Nanobody variants against a ferric uptake regulator family protein from Parapedobacter

Target sequence: MINQDQEIGQHQRDAVADICTMIRARGLQINQPRKAVIRALVGQKQAVTAEALWINIRLTYRISISAVYNNLNLLVKEGVAEKMVNEGTKSTYRIKPDFTIHGPQSS

Starting nanobody sequence: QVQLQESGGGLVQAGGSLRLSCVASGRTIANNLMVWFRQAPGKERKFVAAIEGGQTDYAESVKGRFTISRDNAKNTVHLQMNSLKPEDTAVYYCHSFSIITVNTYWGKGTQVTVSS

Predicted structure:
Amino acid sequence: MINQDQEIGQHQRDAVADICTMIRARGLQINQPRKAVIRALVGQKQAVTAEALWINIRLTYRISISAVYNNLNLLVKEGVAEKMVNEGTKSTYRIKPDFTIHGPQSS
Amino acid sequence: QVQLQESGGGLVQAGGSLRLSCVASGRTIANNLMVWFRQAPGKERKFVAAIEGGQTDYAESVKGRFTISRDNAKNTVHLQMNSLKPEDTAVYYCHSFSIITVNTYWGKGTQVTVSS
């Protein structure tokens, strides 16, 4: 059913739009690298490392690894994402649950 | 699997230079993202420089002073550090990410101390 595929994609697009609106409301710009990181992270089913996200983004957009690190750190600082550290060398990131649920019941 | 060994650290006066090397064994790093991080006492590891495919990237604090390069024949990545400052004092770690296997590897680090 084409509608179910569009709803899954539409929920992710809505989450990206909500995050971008909130970040703009805080006086920060949404440039292409930042939007790419937001979009890629929203699309993840599990917490991911910066490097895994970087590979995913590069399928369609050539992004530097430093831009990925910088924007992940920004998303954590702004309360959009959380960083999970399992030892000093393995950090993974995910969008906080508040932003991954979309539809009439989402906050 | 890949083992990484850093070398070239030491004590140097401000304004001096050091060249760090990271030698990889086990598998080629020619297609890997290679990254230098550094960690000052009591602080988190911070990005310093990266190389992938001949594209390089640097933290703002080291641009123009540090140069990352790769020697694929020796399976080695270098960090040339010029115009060193006391704030560059840290343990420098080599980090490798394999695009093929999606595995990460870390070296044991090499100490760089810059005296004023």
């Amino acid at each position: 059913m084409i509608n179910q595929d569009q709803e899954i994609g539409q929920h992710q697009r809505d989450a990206v739009a909500d995050i971008c609106t909130m970040i703009r409301a805080r006086g920060l710009q949404i440039n292409q690298p930042r939007k790419a990181v937001i979009r890629a992270l929203v699309g993840q089913k599990q917490a991911v490392t910066a490097e895994a996200l970087w590979i995913n983004i590069r399928l369609t957009y050539r992004i530097s690894i430093s831009a990925v690190y910088n924007n992940l750190n920004l998303l954590v600082k702004e309360g959009v994402a959380e960083k999970m550290v399992n030892e000093g060398t393995k950090s993974t990131y995910r969008i906080k649950p508040d932003f991954t649920i979309h539809g009439p019941q989402s906050s | 699997q890949v083992q990484l060994q850093e070398s070239g650290g030491g004590l140097v006066q401000a304004g001096g230079s050091l060249r760090l090397s990271c030698v990889a064994s086990g598998r080629t790093i020619a297609n890997n993202l290679m990254v230098w991080f550094r960690q000052a006492p009591g602080k988190e590891r911070k990005f310093v420089a990266a190389i992938e495919g001949g594209q390089t990237d640097y933290a703002e604090s080291v641009k123009g002073r540090f140069t990352i390069s790769r020697d694929n024949a020796k399976n080695t990545v270098h960090l040339q550090m010029n115009s060193l400052k006391p704030e560059d004092t840290a343990v420098y770690y080599c980090h490798s990410f394999s695009i093929i296997t999606v595995n990460t590897y870390w070296g044991k680090g090499t100490q760089v101390t810059v005296s004023s």

The site is mostly helical. The target's Trp54, Ile55 and Ile65 form a hydrophobic patch, covered by the binder's Leu33 (CDR1), Phe97 and Ile99 (both CDR3). In CDR2, Glu52 forms salt bridges with target Arg58 and Arg62, and Asp57 hydrogen-bonds to target Ser64 and Ser66. His95 in CDR3 hydrogen-bonds to target Glu51. From the framework, Phe37 and Phe47 meet target Tyr69, and Glu44 pairs with target Lys83.

Numbering runs sequentially along each chain, without an antibody scheme. Every structure and binding verdict here comes from computation, not measurement. All changes are made to the binder, each time starting from the best design so far, called the incumbent.

1. What would you expect from alanine in place of Leu33 and tryptophan in place of Ile99? Result: Expect much weaker binding. Both original side chains lie against target Trp54, and the variant has no reliable pose. Alanine may leave a hollow while tryptophan crowds the patch, but their effects cannot be separated.

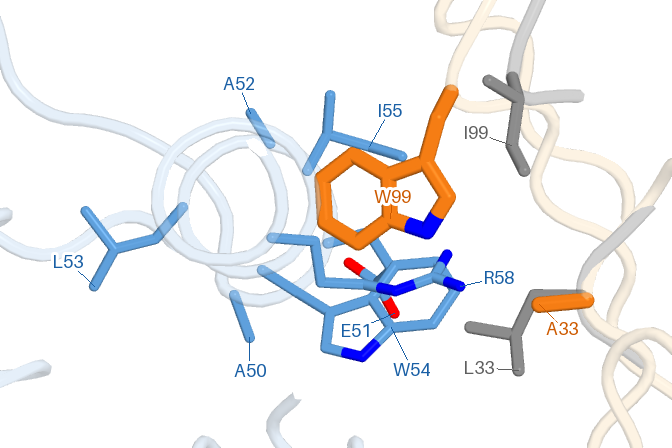
Ala33 and Trp99 overlaid on the incumbent's pose near target Trp54 and Ile55, with old side chains gray, new ones orange and target residues blue. Throughout, dashed lines are the polar contacts of just the one model drawn; the text counts only contacts that most of the models share.

2. With glycine in place of Asp57 and aspartate in place of His95, is the variant stronger or weaker than the incumbent? Result: Far weaker, by prediction. Glycine has no side chain to hydrogen-bond with target Ser64 and Ser66. Aspartate at 95 would bring a negative charge toward target Glu51, the histidine's former partner. Either could explain the decline.

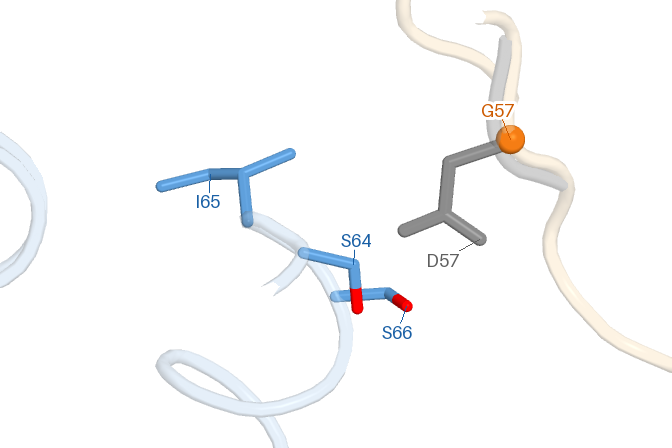
Gly57 superimposed on the incumbent's pose beside target Ser64, Ile65 and Ser66.

3. Do asparagine in place of Leu33 and phenylalanine in place of Ile99 make a stronger binder? Result: No, predicted binding is much weaker. Asparagine is near leucine's size but polar, probably a poor match for target Trp54 and Ile65. The rigid phenyl ring may also fit badly where isoleucine meets target Ile55.

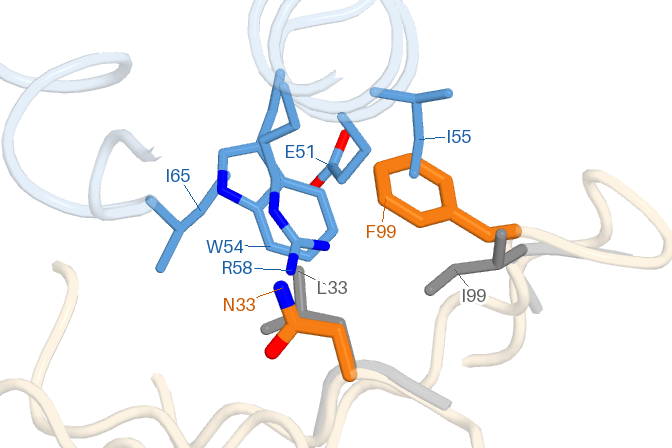
Asn33 and Phe99 in the incumbent's pose, near target Trp54, Ile55 and Ile65.

4. Would tyrosine in place of Glu52 and histidine in place of Thr104 tighten or loosen the grip? Result: Tighten it, in the model, and this variant becomes the incumbent. Tyr52 gives up the salt bridges to target Arg58 and Arg62 but stays against Trp54, a suitable partner for an aromatic ring. Whereas Thr104 has no lasting contact, His104 hydrogen-bonds to target Thr49 and rests against Glu51 and Lys90. The binder's Phe37, His95 and Trp106 also reach that lysine, although His95 loses its hydrogen bond to target Glu51 and Phe97 leaves target Trp54. The wider footprint plausibly outweighs the losses, but neither change can be credited alone.

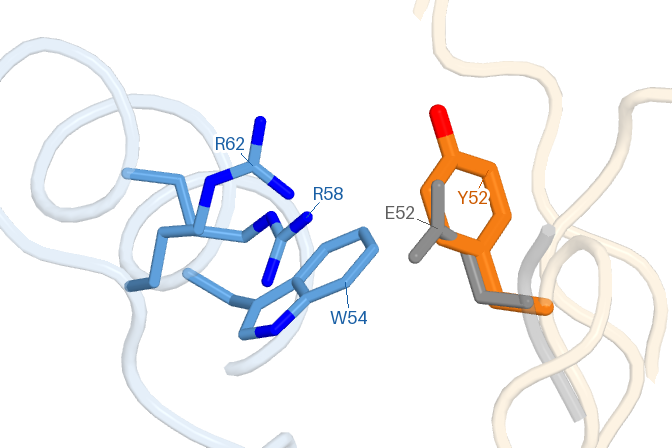
Tyrosine in place of Glu52, with target Trp54, Arg58 and Arg62.

5. What should follow from phenylalanine in place of Leu33 and serine in place of His104? Result: Expect a large loss of binding. Leucine sits among target Glu51, Trp54 and Ile65, where a ring may be too bulky. Serine can hydrogen-bond, but is probably too short to span target Thr49 and Lys90 as histidine does.

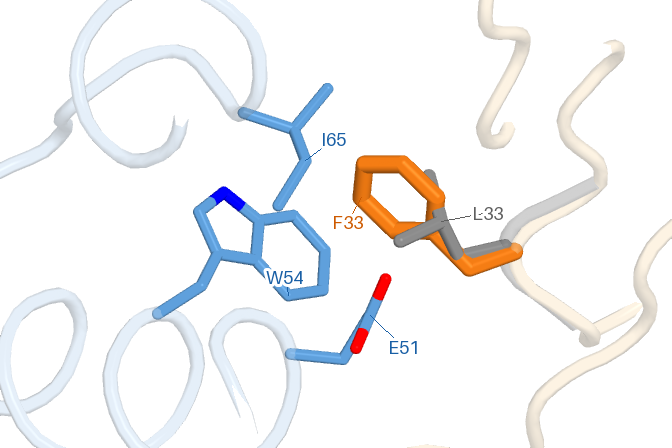
Phe33 laid over the incumbent's pose among target Glu51, Trp54 and Ile65.

6. Is a variant with tryptophan in place of Tyr52 and tyrosine in place of Ile99 stronger or weaker? Result: Much weaker, as computed. Both changes enlarge side chains that already touch the target, at Trp54 and Ile55 respectively. Crowding is a reasonable guess, though there is no dependable pose to confirm it.

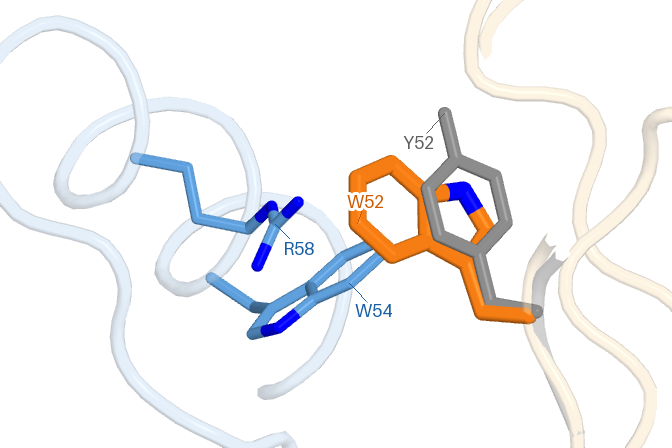
Trp52 overlaid on the incumbent's pose beside target Trp54 and Arg58.

7. Is the binder stronger with isoleucine in place of Gln55 and threonine in place of Ile99? Result: No, it is predicted to be far weaker. Gln55, in CDR2, only grazes target Arg58, and a hydrocarbon offers that charge no partner. Threonine keeps isoleucine's branching but brings a hydroxyl toward the target's nonpolar Ile55, which may be costly to bury.

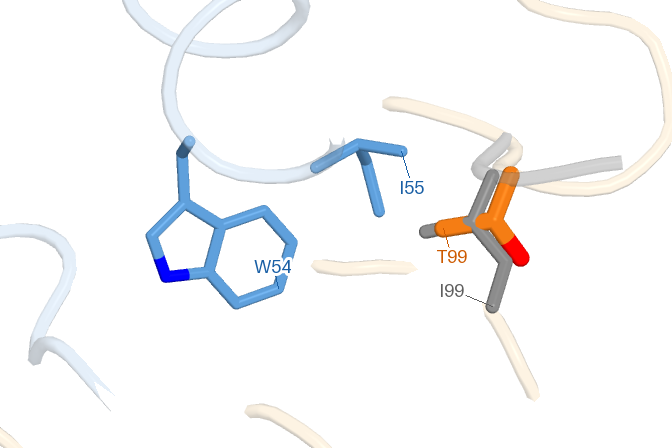
Thr99 set in the incumbent's pose beside target Trp54 and Ile55.

8. Would lysine in place of Phe97 and phenylalanine in place of Val102 tighten or loosen the hold? Result: Loosen it greatly, the prediction says. Phe97 lies against target Glu51 and Ile55. Lysine might pair with the glutamate, but would sacrifice the ring's hydrophobic surface. Val102, in CDR3, only brushes target Ala52, and the effect of enlarging it is not isolated.

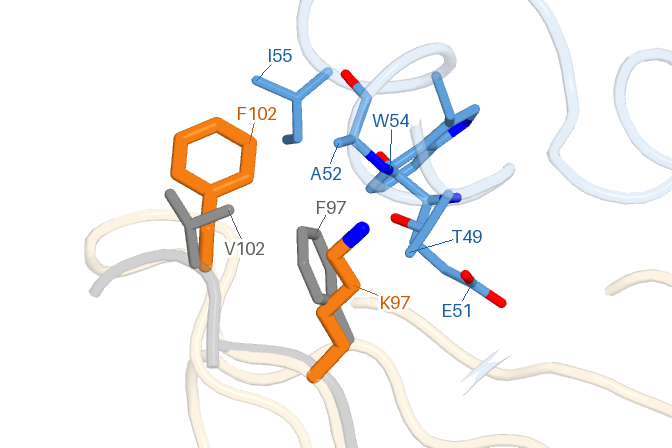
Lys97 and Phe102 on the incumbent's pose, near target Glu51, Ala52 and Ile55.

9. What would you expect with tryptophan in place of Tyr52 and arginine in place of Asp57? Result: Expect far weaker binding. Asp57 hydrogen-bonds to both the side chain and backbone of target Ser66, an arrangement that a long, positive donor is unlikely to reproduce. Tryptophan beside target Trp54, shared with variant 6, may also contribute.

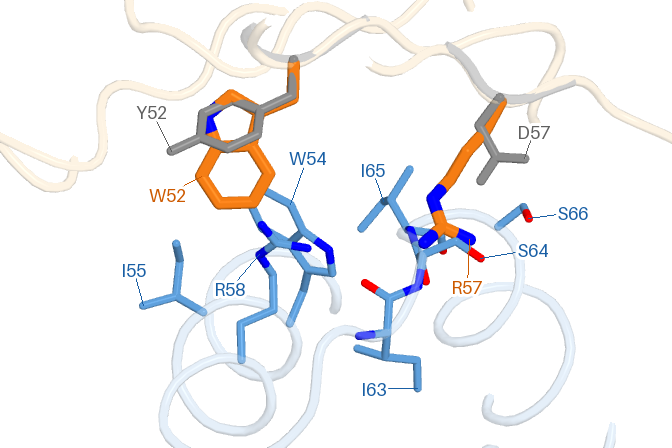
Trp52 and Arg57 superimposed on the incumbent's pose, with target Trp54, Arg58 and Ser66.

10. Do aspartate in place of Leu33 and asparagine in place of Asp57 give a stronger or weaker binder? Result: A much weaker one, as modelled. Aspartate at 33 would put a charge against the hydrophobic patch and near the target's negative Glu51. Asparagine preserves the shape at 57, but its neutral amide may hold target Ser66 less well.

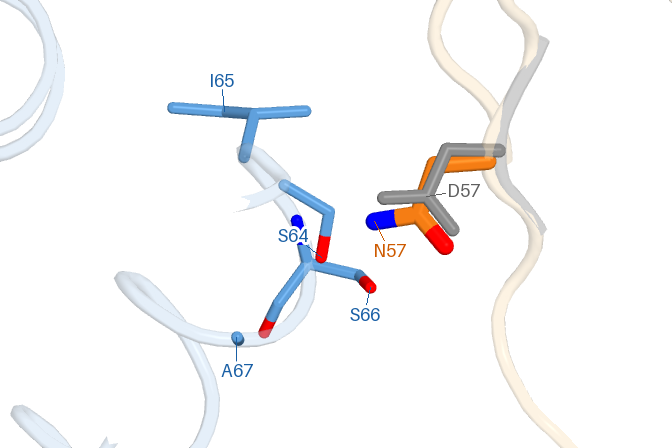
Asn57 in the incumbent's pose alongside target Ser64, Ile65 and Ser66.

11. Is the variant with valine in place of both Leu33 and Ile99 a stronger binder? Result: No, computed binding falls sharply. Both positions stay hydrophobic, but each loses a carbon. Shorter side chains may fail to reach target Trp54 and Ile65 from position 33, or target Ile55 from 99. This pair alone cannot tell us which matters.

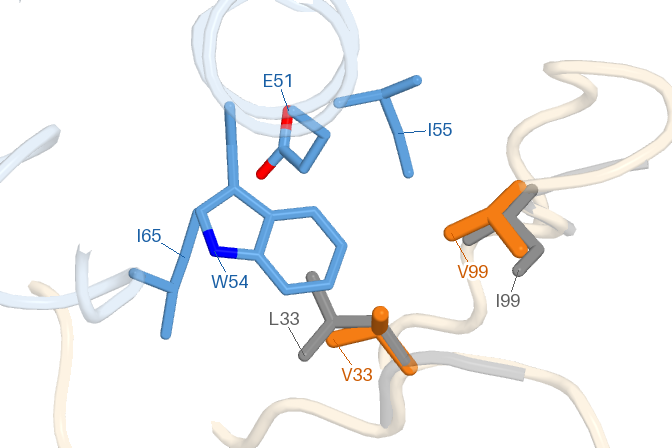
Val33 and Val99 overlaid on the incumbent's pose near target Trp54, Ile55 and Ile65.

12. Would methionine in place of Ala50 and histidine in place of Tyr52 tighten or loosen the grip? Result: Loosen it markedly, by prediction. Ala50, in CDR2, makes only glancing contact with target Ile65, yet there need not be room for methionine. Histidine, smaller and more polar than tyrosine, may cover target Trp54 less well.

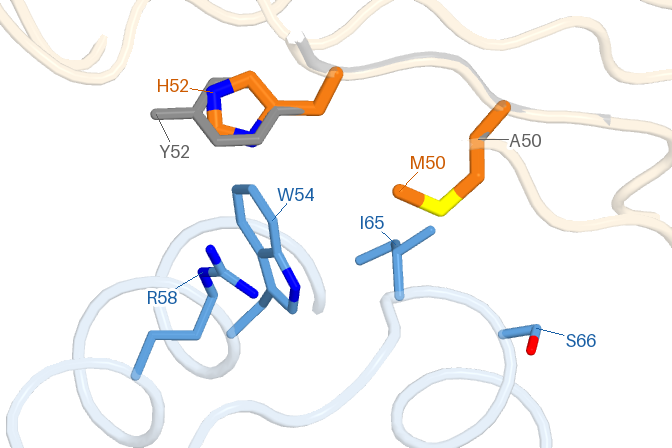
Met50 and His52 on the incumbent's pose, with target Trp54, Arg58 and Ile65.

13. What should happen with leucine in place of Phe97 and glutamine in place of His104? Result: Expect binding to weaken greatly. Leucine remains hydrophobic and glutamine can still hydrogen-bond, yet no trustworthy pose emerges. Both original rings lie against target Glu51, so a flat shape may matter at one position or both.

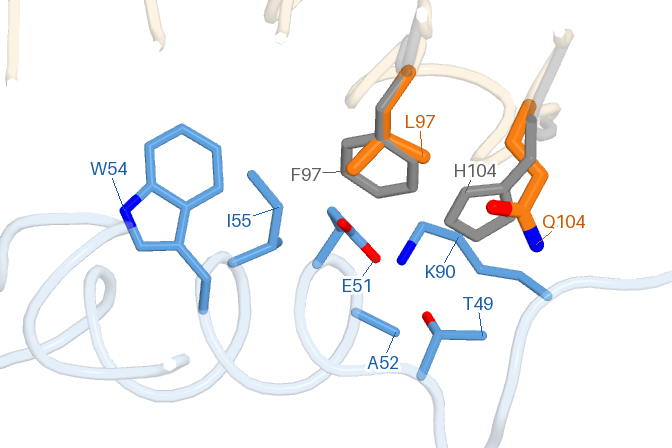
Leu97 and Gln104 laid over the incumbent's pose near target Thr49, Glu51, Ile55 and Lys90.

14. With isoleucine in place of Ala50 and serine in place of Asp57, is binding stronger or weaker? Result: Far weaker, in the model. Serine's short, neutral side chain probably cannot replace the carboxylate's bonds to target Ser66. Branched isoleucine may also crowd the neighbouring target Ile65.

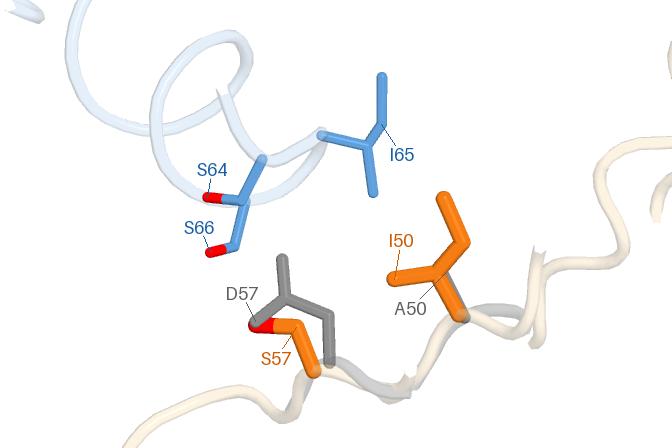
Ile50 and Ser57 set in the incumbent's pose beside target Ser64, Ile65 and Ser66.

15. Do glutamate in place of Gln55 and valine in place of Ile99 make a stronger binder? Result: Yes, it is predicted to be stronger, and both changes pass into the new incumbent. Where glutamine merely skims target Arg58, Glu55 forms salt bridges with Arg58 and Arg62, restoring the charge pairing given up in variant 4. Val99 keeps the contact with target Ile55, and Phe97 gains one with target Ala52. The salt bridges are the likeliest source of the gain, though they are not tested alone. Since valine is tolerated at 99 here, suspicion for variant 11 falls on Val33.

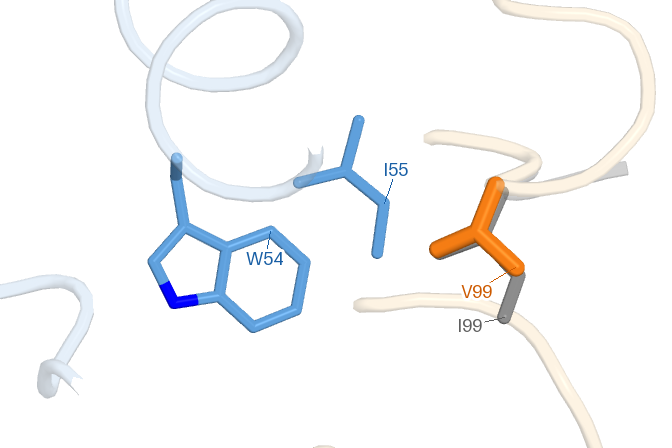
Valine in place of Ile99, with target Trp54 and Ile55.

16. Would tryptophan in place of Ala50 and histidine in place of Asp57 tighten or loosen the hold? Result: Loosen it severely, as computed. Bulky rings replace small side chains that both lie by target Ile65. They may push the surfaces apart, besides removing aspartate's hydrogen bonds to target Ser66.

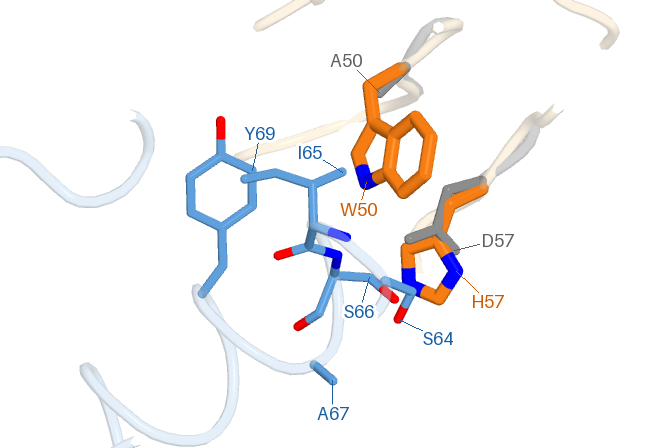
Trp50 and His57 superimposed on the incumbent's pose near target Ile65, Ser66 and Tyr69.

17. What would you expect from arginine in place of Tyr52 and alanine in place of Asp57? Result: Expect much weaker binding. In this incumbent, Tyr52 touches target Arg58 as well as Trp54, so an arginine there could meet charge repulsion. Alanine's methyl group cannot hydrogen-bond to target Ser66.

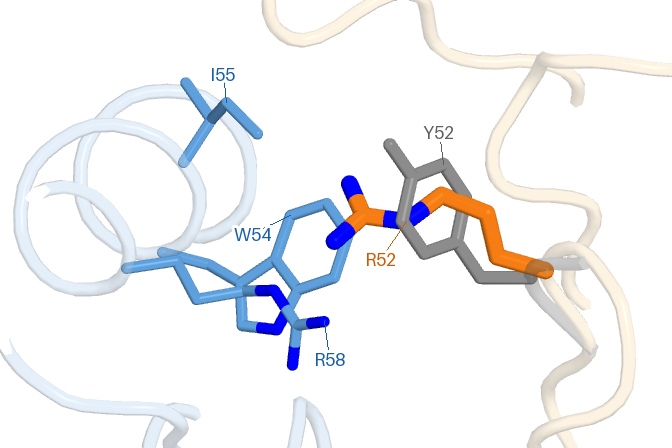
Arg52 overlaid on the incumbent's pose beside target Trp54, Ile55 and Arg58.

18. Is a variant with aspartate in place of Ser98 and tyrosine in place of Val102 stronger or weaker? Result: Neither, it is predicted to be about on par, and the incumbent stays. Position 98, in CDR3, makes no persistent contact with either side chain. Tyr102 settles against target Ala52 and Ile55, but Tyr52 loses touch with target Arg58, and His104 with target Lys90. The gains and losses may cancel.

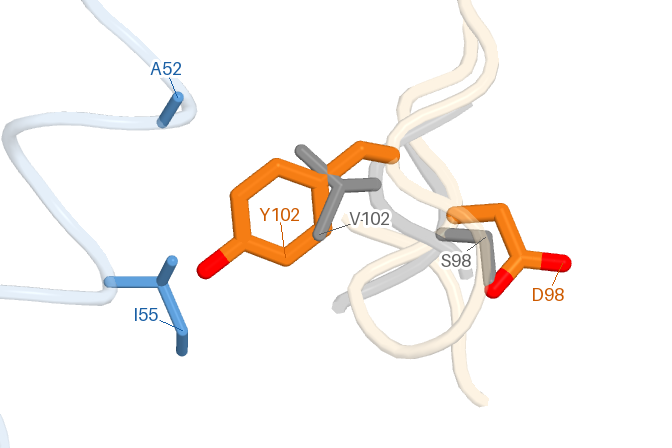
Asp98 and Tyr102 replacing serine and valine, with target Ala52 and Ile55.

19. Is the binder stronger with glutamate in place of Tyr52 and proline in place of Asp57? Result: No, modelled binding is far weaker. Glutamate at 52 pairs with the target's arginines in the starting design, so proline is the likelier cause. It removes the side-chain bonds to target Ser66 and may distort CDR2.

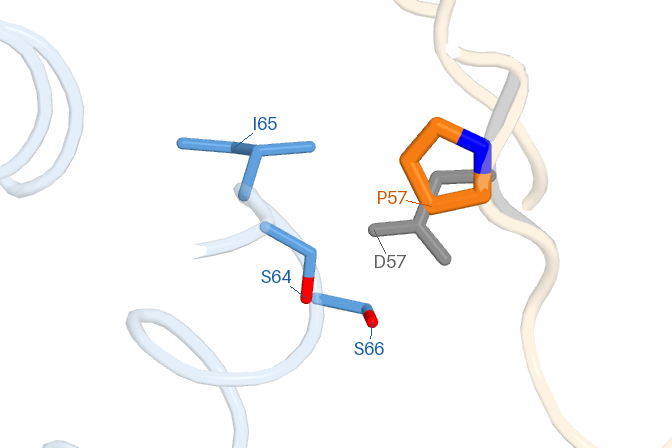
Pro57 in the incumbent's pose alongside target Ser64, Ile65 and Ser66.

The best design is variant 15, which carries Tyr52, Glu55, Val99 and His104. Its interface is modelled with confidence, and it is predicted to bind far better than the starting nanobody.

Final sequence: QVQLQESGGGLVQAGGSLRLSCVASGRTIANNLMVWFRQAPGKERKFVAAIYGGETDYAESVKGRFTISRDNAKNTVHLQMNSLKPEDTAVYYCHSFSVITVNHYWGKGTQVTVSS

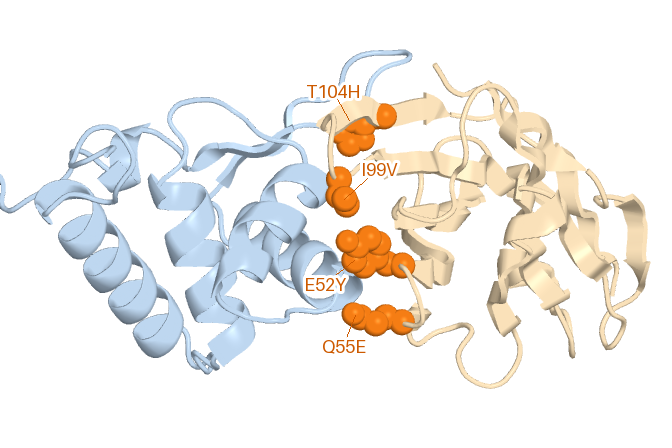
The whole final complex, with the target pale blue, the binder pale orange and the side chains that differ from the start as orange spheres.

The predictions favor a closely fitted hydrophobic centre over target Trp54, Ile55 and Ile65. The binder supplies it with leucine at 33, tyrosine at 52, phenylalanine at 97 and valine or isoleucine at 99. Around that centre they favor specific polar partners: aspartate at 57 for target Ser66, glutamate at 55 for target Arg58 and Arg62, and histidine at 104 for target Thr49, Glu51 and Lys90. The framework's Phe37, Phe47, Glu44 and Trp106 add contacts with target Tyr69, Lys83 and Lys90, though no variant tests them.

Because the changes come in pairs, the warnings are inferences. Every variant that replaces the binder's Leu33, Asp57, Phe97 or His104 is predicted to bind far more weakly, even when the replacement is chemically similar. The same holds for those that enlarge Ala50, exchange Tyr52, or put an aromatic or polar residue at 99. Extra contact from tyrosine at 102, tried alongside aspartate at 98, brings no clear benefit. On balance, the predictions favor preserving the fit of the centre and giving little-used edge positions side chains that complement the target's nearby charges and hydrogen-bonding groups.